# Design review: an antibody Fv against a four helix bundle protein

The binder covers a patch of helices and adjoining loops on a four helix bundle protein from a Gemmatimonadaceae bacterium. Exposed hydrophobic side chains lie beside charged ones on this surface.

Target sequence: MADFRKLLVWQRAHEFNIRVSRVATGIRGAQYMSLRSQMARAAASIPANLVEGRRQKTDRQFATYVRISVNSSSELEYHLLTARDLGALSTREFDSLVAELEEIRRMLAGLLRTLESTAHYLAPKLEAGS

Starting Fv: VH: QVQLQQSGAELVRPGTSVKISCKASGYTFADYMLGWVKQRPGHGLEWIGDINSLVGLINYNEKFKGKATLTADTSSSTAYMQLSSLTSEDSAVYFCATVNYEGDYWGQGTTLTVSS VL: DIQMTQSSSSFSVSLGDRTTITCKASEDINKYLAWFQQKPGNAPRLLISGASTLETGVPSRFSGSGSGKDYTLSITSLQTEDVATYYCQQLNSILRTFGGGTKLEIK

Folding the sequences together gives this model.
């Protein structure tokens, strides 16, 4: 049984990915095909990278994947904004999706701080370059 | 200032369970892992595991899986360790500890005595 | 899991002497190694992080070195307050592990 299912941020990101996929399917029109695809890809990338990160042996390696999830959350926010500004997504639905995305991002930042504080504080110090 | 305050000493019978608490103050509890360490007299330090319950990250030393259960309540900044099916081998001092960007911090220790 | 070995369980040393405590990892830990001091009745105290970084408030007679699998803690000019048990800990892996400890005693 994969341990990533115990990560609360993964649970929230997975549920959100499903929500975004349904929202994307509801955006009708061939002119929005690329937008739907990019929304779905960015939304799926958030929990997928947490799955990959959780199996890593070191805090440093795990944090690398969490950063990819954080980056994907920013990309998704841009696609949601684009969808709203093109009229494909109502302002009310956009606000709701971004509010949930912001909560997920806060949890990703918390996970990243947890992993990086241990790795950073106890890490060997590098000598300063010239 | 960072402090970790542990619950008091416990004297318990074999086969029972005990729950030790560690209350944190002086830092943002949810941002950091809180770890647990066992020390039997003359046996050194053993890492049991660590937890951050806000994100659901819990790591266990395999030796302590099934023995220790780590939980935390972020609203009260308190971590808990439950030890089950107690034997004399579980008699030890148990420490909670955390590290953040300001330093390494340890609780005062909780002495557990399992006596028939 | 990464095994940490402190080959000596105790040393008897004279005040003022230089003392070296060793710690060996079962695999390369990339200098993710900490040294702790513990006196009876107290929690451990972090002395050295990152194999060689002296923590704030730790006397300069303490130093750490090493790389790969092999690490040392050195105490120059041993003082009475340095009588304690010393532990290494690797932090390269999420599964942290301690060495068995080395107790310093006065002759």
């Amino acid at each position: 049984m994969a341990d990533f299912r115990k990560l609360l941020v993964w649970q929230r990101a997975h549920e959100f990915n499903i929500r975004v996929s349904r929202v994307a399917t509801g955006i009708r029109g061939a002119q929005y095909m690329s937008l739907r695809s990019q929304m779905a890809r960015a939304a799926a990338s958030i929990p997928a990278n947490l799955v990959e990160g959780r199996r890593q042996k070191t805090d440093r390696q795990f944090a690398t994947y969490v950063r990819i999830s954080v980056n994907s959350s920013s990309e998704l926010e841009y696609h949601l904004l684009t969808a709203r500004d093109l009229g494909a997504l109502s302002t009310r639905e956009f606000d709701s999706l971004v509010a949930e995305l912001e909560e997920i991002r806060r949890m990703l930042a918390g996970l990243l701080r947890t992993l990086e504080s241990t790795a950073h504080y106890l890490a060997p110090k590098l000598e300063a370059g010239s | 200032q960072v402090q970790l305050q542990q619950s008091g000493a416990e004297l318990v019978r074999p086969g029972t369970s005990v729950k030790i608490s560690c209350k944190a103050s002086g830092y943002t509890f949810a941002d950091y892992m809180l770890g647990w360490v066992k020390q039997r007299p003359g046996h050194g330090l053993e890492w049991i595991g660590d937890i951050n319950s806000l994100v659901g990250l819990i790591n266990y030393n395999e030796k302590f899986k099934g023995k220790a259960t780590l939980t935390a309540d972020t609203s009260s900044s308190t971590a808990y360790m439950q030890l089950s099916s107690l034997t004399s081998e579980d008699s030890a001092v148990y420490f909670c500890a955390t590290v953040n960007y300001e330093g390494d911090y340890w609780g005062q220790g909780t002495t557990l005595t399992v006596s028939s | 899991d990464i095994q940490m070995t402190q080959s000596s369980s105790s040393f008897s040393v004279s005040l003022g002497d230089r003392t070296t405590i060793t710690c060996k990892a079962s695999e390369d830990i990339n200098k993710y190694l900490a040294w702790f001091q513990q006196k009876p009745g107290n929690a451990p105290r972090l002395l050295i992080s990152g194999a060689s970084t002296l923590e704030t408030g730790v006397p300069s007679r303490f130093s750490g070195s090493g790389s790969g699998k092999d690490y040392t803690l050195s105490i120059t000019s041993l003082q009475t307050e340095d009588v304690a048990t010393y532990y290494c800990q690797q932090l390269n892996s999420i599964l942290r592990t301690f060495g068995g400890g080395t107790k310093l005693e006065i002759k």

Numbering is sequential along each chain. At the start, heavy CDR-H2 lies against target L7, L8, R54, L111 and T114, light CDR-L3 follows target K57 to R60, and the other light loops reach target A123 to K125. None of these designs has been made or assayed, and all structures and outcomes are computed.

## 1. Heavy L57I and light T53I

Predicted affinity decreases sharply with heavy L57I and light T53I. In the starting design, heavy L57 in CDR-H2 rests against target L7 and R54, and light T53 in CDR-L2 meets target K125. The candidate cannot be placed reliably on the target, so contacts cannot explain the loss. The starting Fv remains the working design.

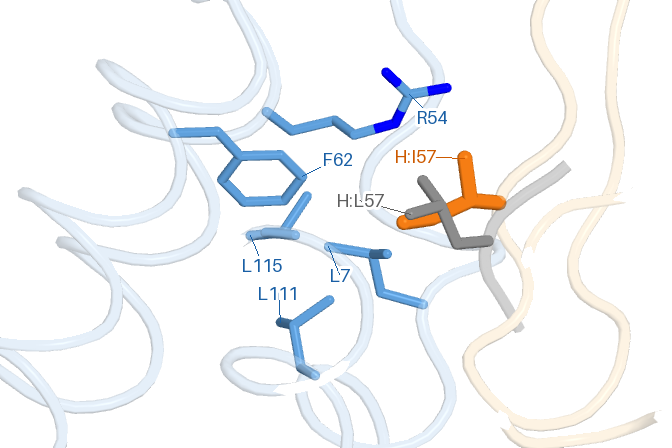
Heavy L57I near target L7, R54 and F62, with the old side chain gray, the new one orange and target residues blue. The close-ups each come from a single predicted structure, whose polar contacts are dashed; the description keeps to bonds found in a majority of the models.

## 2. Heavy S53R

Heavy S53R leaves predicted affinity about the same. Serine and arginine both only graze target L8 from CDR-H2, so the added charge finds no partner. Elsewhere, heavy N52 gains packing against target T114, while light I94 loses it against target D59. Serine stays.

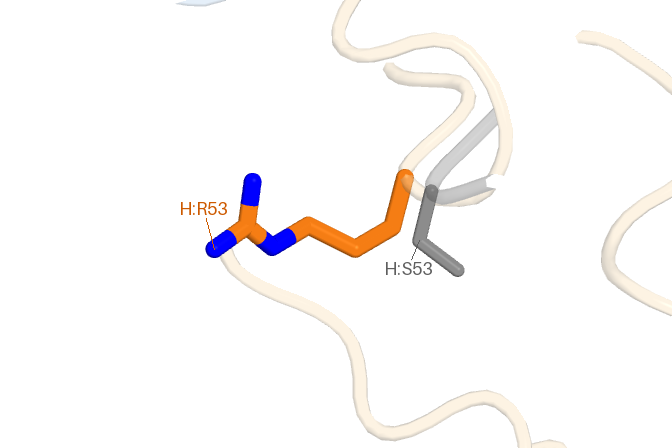
Heavy S53R, with no target residue close enough to draw.

## 3. Heavy L57F and light R96L

The candidate with heavy L57F and light R96L is predicted to bind much more weakly. Phenylalanine keeps the contacts with target L7 and R54 and adds target F62, L111 and L115. In CDR-L3, however, light R96 gives up its salt bridge to target D59, and leucine makes no lasting contact. Losing that charge pair plausibly outweighs the extra packing, although neither replacement is tested alone. Both are dropped.

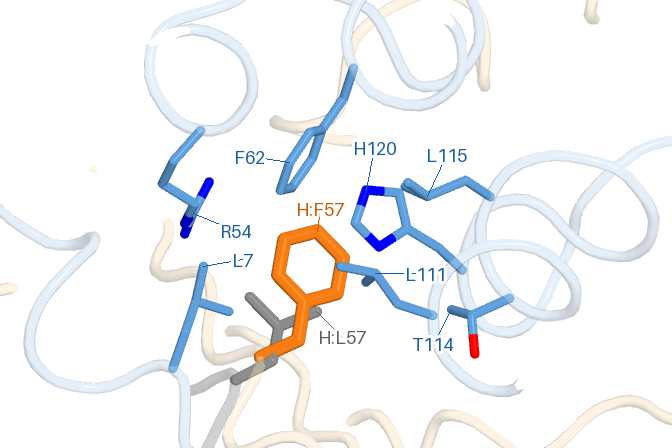
Heavy L57F among target L7, R54, F62, L111 and L115.

## 4. Light N92Q

With light N92Q, predicted affinity is essentially unchanged. Both amides hydrogen-bond to target R60 from CDR-L3, which suggests that the contact tolerates a slightly longer side chain. The working design keeps asparagine.

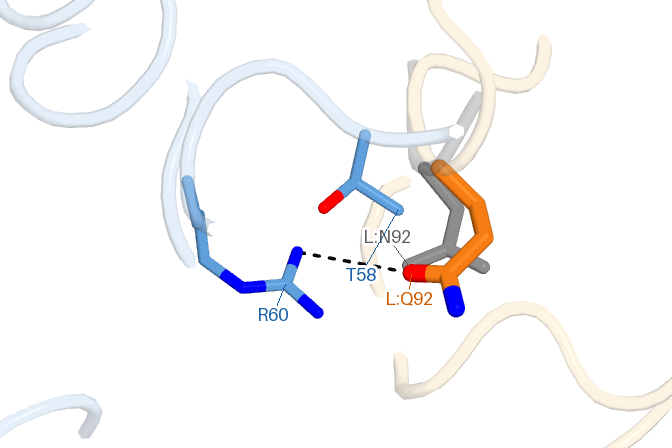
Light N92Q beside target T58 and R60.

## 5. Light Y32N

Predicted affinity is lower with light Y32N. The CDR-L1 tyrosine lies against target R60, A123 and P124, whereas asparagine only brushes target L122 to P124. The hydrogen bond from light N92 to target R60 also disappears, so the ring may both cover surface and hold that arginine in position. Tyrosine is retained.

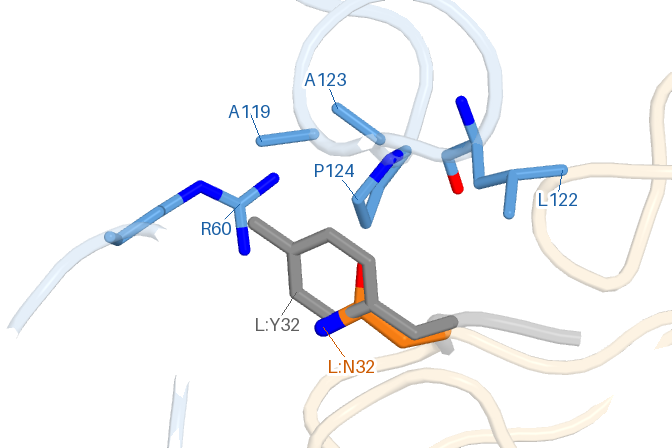
Light Y32N with target R60, L122, A123 and P124.

## 6. Heavy D104Q

Heavy D104Q increases predicted affinity. The CDR-H3 aspartate skims target Y121, and glutamine skims both Y121 and L122, while heavy N52 gains packing against target T114. These small changes hardly explain the gain, though a neutral amide may be easier than a carboxylate to shield from water near hydrophobic residues. This candidate becomes the working design.

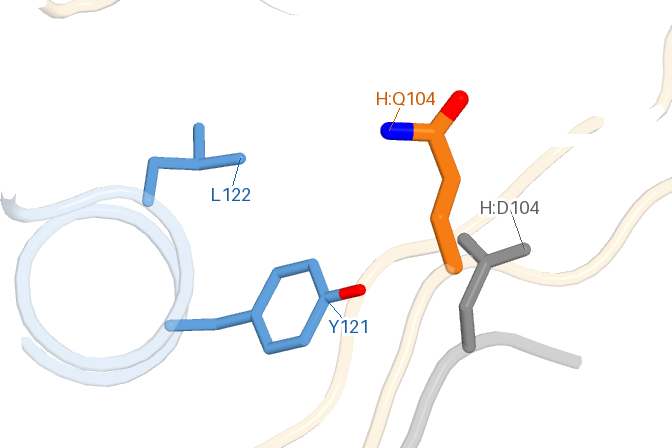
Heavy D104Q near target Y121 and L122.

## 7. Light T53N

Light T53N makes no appreciable difference to predicted affinity. Asparagine sits against target K125 as threonine does, so either small polar residue seems to serve. The replacement is not kept.

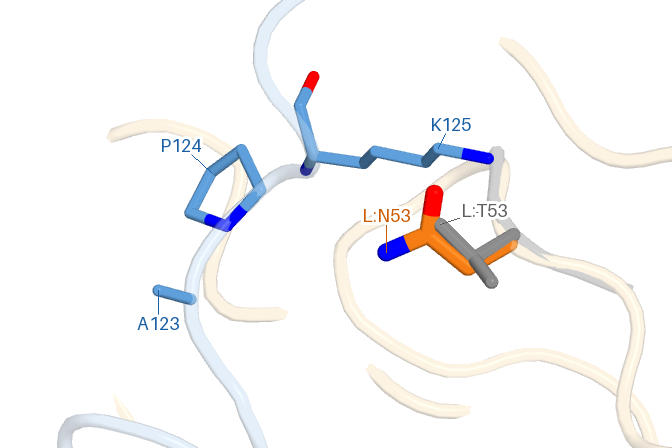
Light T53N alongside target A123, P124 and K125.

## 8. Heavy M33K

With heavy M33K, the Fv is predicted to bind more tightly. Methionine in CDR-H1 simply leans on target T114. The lysine residue forms a salt bridge with target D59 and a backbone hydrogen bond to target T114. Its long, flexible chain brings a positive charge to the acid, which probably accounts for the gain. Lysine joins the working design.

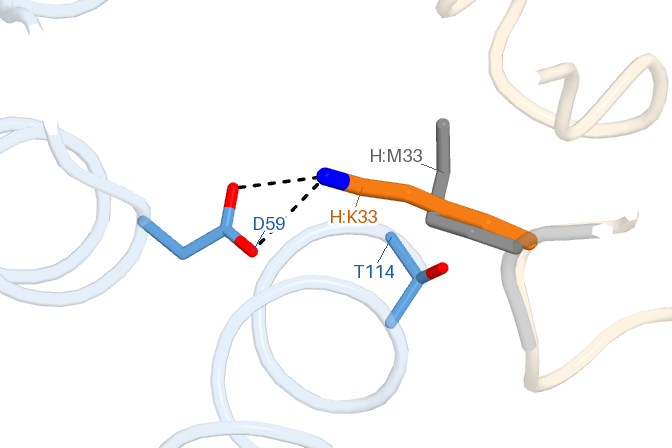
Heavy M33K with target D59 and T114.

## 9. Heavy K33F

Predicted affinity decreases with heavy K33F. The ring packs against target T114 and L115, but the salt bridge and hydrogen bond are gone. New contacts from heavy V55 to target V9 and M107, and from heavy L57 to target F62, do not compensate. Lysine outperforms both methionine and phenylalanine, suggesting that charge matters more than hydrophobic bulk in this pose, and it stays.

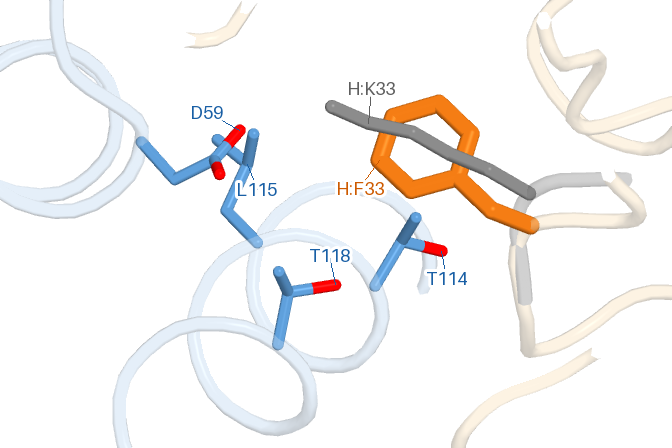
Heavy K33F near target D59, T114 and L115.

## 10. Light S49M/L91R

The light S49M/L91R candidate is predicted to bind more weakly. At framework position 49, serine grazes target Y121 and L122, and methionine grazes only L122. In CDR-L3, light L91 packs against target L122, but arginine finds no stable contact. Heavy K33 gains packing against target T114. A charge may be poorly suited to this hydrophobic spot, though the two effects cannot be separated. Neither replacement is kept.

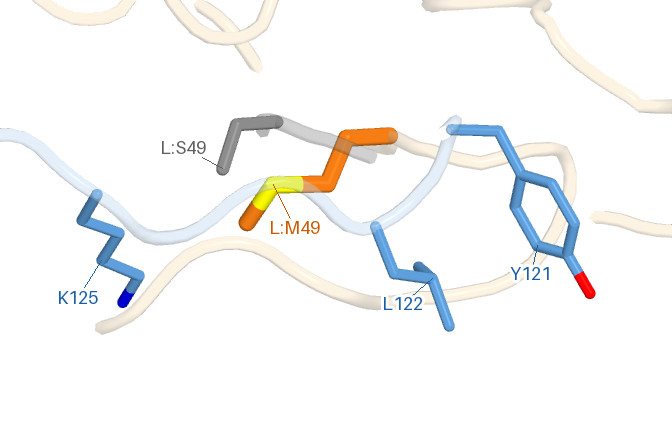
Light S49M beside target Y121, L122 and K125.

## 11. Heavy Y101F/G103L

Predicted affinity is far lower for heavy Y101F/G103L. Beforehand, these CDR-H3 residues face the target's C-terminal stretch, with tyrosine against S117 and H120 and glycine just reaching Y121. No dependable pose emerges for the candidate, so the cause is uncertain. Leucine could crowd the interface or distort the loop, or the lost hydroxyl could matter. The pair is discarded.

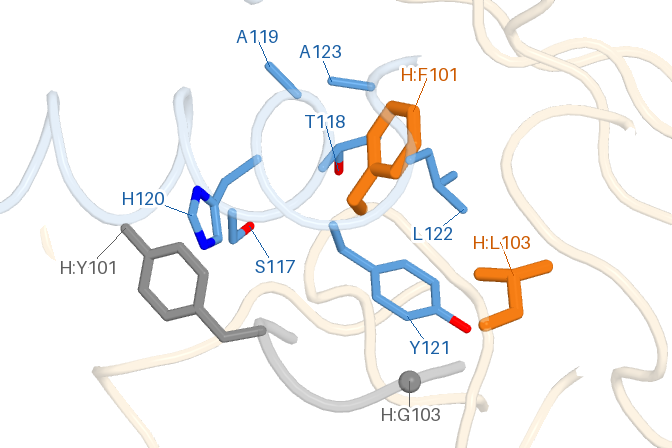
Heavy Y101F/G103L laid onto the earlier design's pose, with target S117 to A123.

## 12. Heavy N52L and light L91Y

Together, heavy N52L and light L91Y increase predicted affinity. Heavy position 52 in CDR-H2 trades a hydrogen bond to target T114 for packing against target L111 and T114. Light position 91 moves from target L122 to H120 and Y121, whose rings plausibly suit an aromatic neighbour.

The pose also shifts. Heavy K33, L54 and V55 gain packing against target T114, G110 and V9, respectively, while heavy Y32 and Y101 leave target S117, and heavy Y101 also leaves target H120. Better nonpolar fit may explain the gain, but the credit belongs to the pair. Both enter the working design.

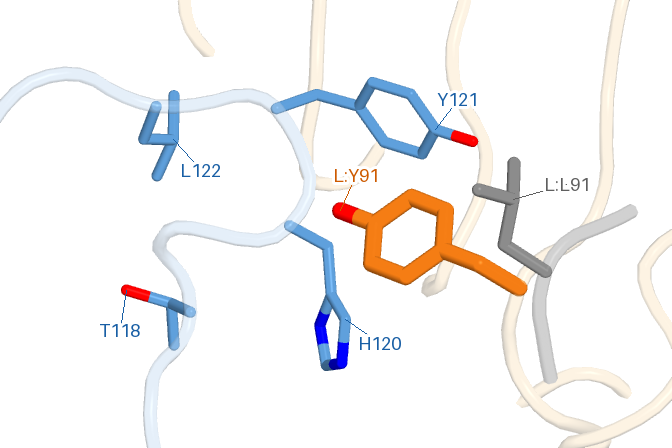
Light L91Y with target H120, Y121 and L122.

## 13. Light E55Q

Predicted affinity holds level with light E55Q. Either CDR-L2 side chain makes only glancing contact with target L122, so the charge appears unimportant. Glutamate stays.

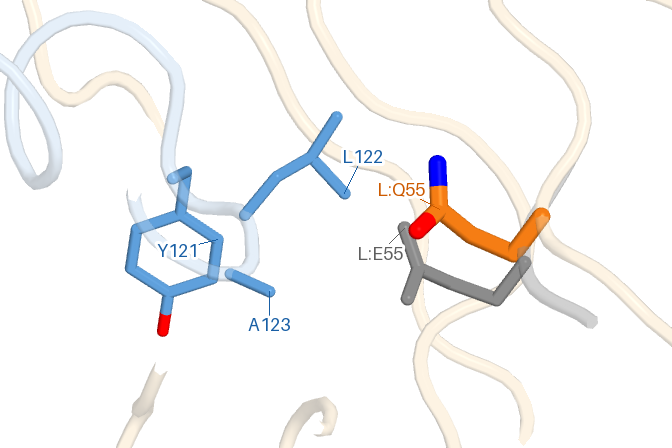
Light E55Q near target Y121, L122 and A123.

## 14. Heavy G56P and light Y91E

With heavy G56P and light Y91E, the Fv is predicted to bind far more weakly. The CDR-H2 glycine brushes target K6, L7 and L8, and proline brushes only the last two. Glutamate contacts target L122 in place of H120 and Y121.

As the pose shifts, heavy K33, L52 and V55 lose packing against target T114, L111 and M107, respectively, while heavy Y101 and light K31 and Y32 pick up contacts along the target's C-terminal loop. Proline may strain CDR-H2, and glutamate may be a poor substitute for the ring. Neither is carried forward.

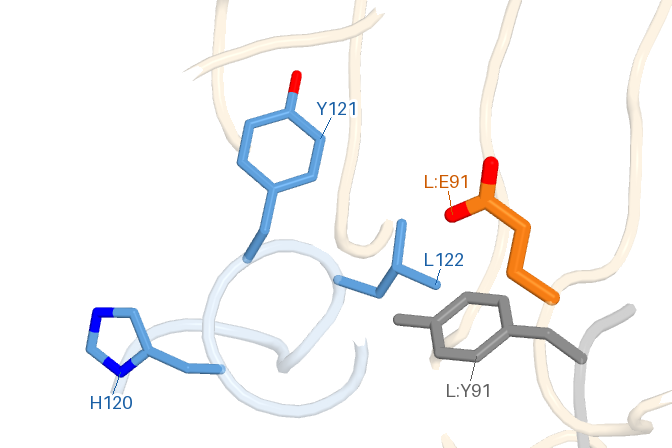
Light Y91E with target H120, Y121 and L122.

## 15. Light E55Q/L95S

Light E55Q/L95S is predicted to bind about as tightly as the working design. The faint contact at light position 55 moves from target L122 to P124, and position 95 in CDR-L3 has no persistent contact either way. Light Y91 adds packing against target L122 without evident benefit. The working design is unchanged.

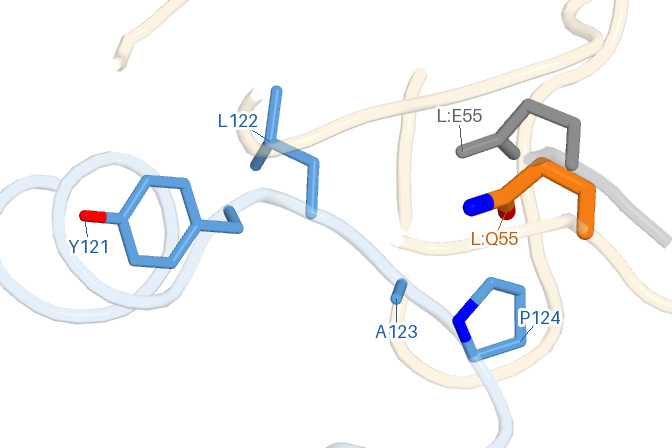
Light E55Q alongside target Y121 to P124.

## 16. Heavy S53A

Heavy S53A has little effect on predicted affinity. Neither residue engages the target steadily, consistent with the earlier tolerance of arginine here. Serine is retained.

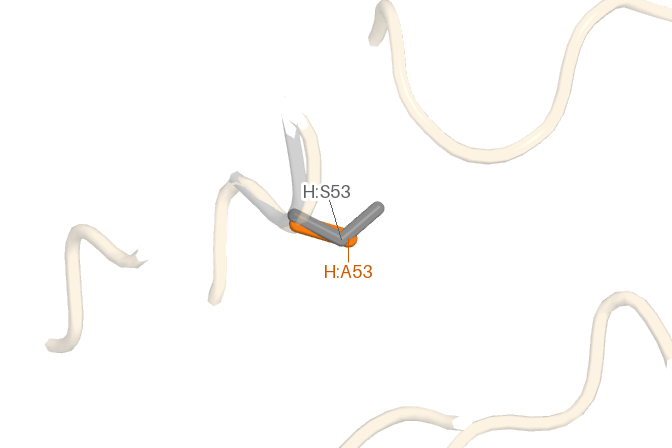
Heavy S53A, with no target residue near enough to show.

## 17. Light K31G

Predicted affinity is much the same with light K31G. This CDR-L1 lysine meets target P124 in the starting design but has no lasting contact in the working design, and glycine has none either. The replacement is not adopted.

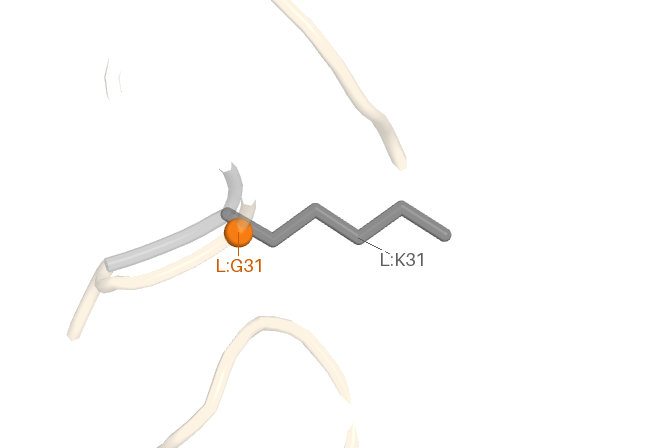
Light K31G, with no target residue within drawing range.

## The final design

The best design carries heavy M33K/N52L/D104Q and light L91Y. Its predicted affinity is far higher than that of the starting Fv, and its interface is modelled with confidence.

Final Fv: VH: QVQLQQSGAELVRPGTSVKISCKASGYTFADYKLGWVKQRPGHGLEWIGDILSLVGLINYNEKFKGKATLTADTSSSTAYMQLSSLTSEDSAVYFCATVNYEGQYWGQGTTLTVSS VL: DIQMTQSSSSFSVSLGDRTTITCKASEDINKYLAWFQQKPGNAPRLLISGASTLETGVPSRFSGSGSGKDYTLSITSLQTEDVATYYCQQYNSILRTFGGGTKLEIK

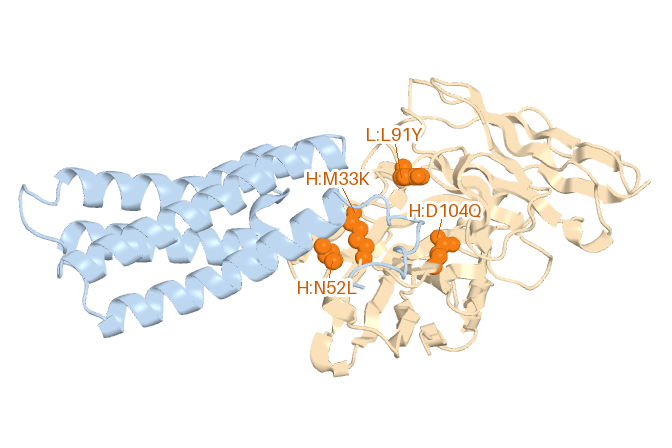
The final complex, with the target pale blue, the binder pale orange and side chains that differ from the start as orange spheres.

## What this target wants

The predictions favor a hydrophobic CDR-H2, with heavy L52, L54, V55 and L57 covering target L7, V9, F62, M107, G110 and L111. Hydrogen bonds frame this patch, from the heavy V55 backbone to target L8 and V9, and from heavy I58 and N59 to target R54.

Around target D59 and R60, they favor arginine at light 96, an amide at light 92 and tyrosine at light 32, with light I94 lying along the adjacent loop. Lysine is preferred at heavy 33, although its clear contact in the final pose is packing against target T114, and light R96 supplies the salt bridge to target D59.

Near target H120 to L122, they favor neutral glutamine at heavy 104 and, in combination with heavy L52, tyrosine at light 91. Heavy V99 and light L46, S49 and T53 complete that contact. Heavy 53 and light 31, 55 and 95 appear tolerant but offer no gain from the replacements tried.

The predictions argue against trading the light Y32 ring for a small amide, or heavy K33 for a hydrophobic residue. On the less certain evidence of paired replacements, they also disfavor removing light R96, placing a charge at light 91, and replacing the glycines at heavy 56 and 103.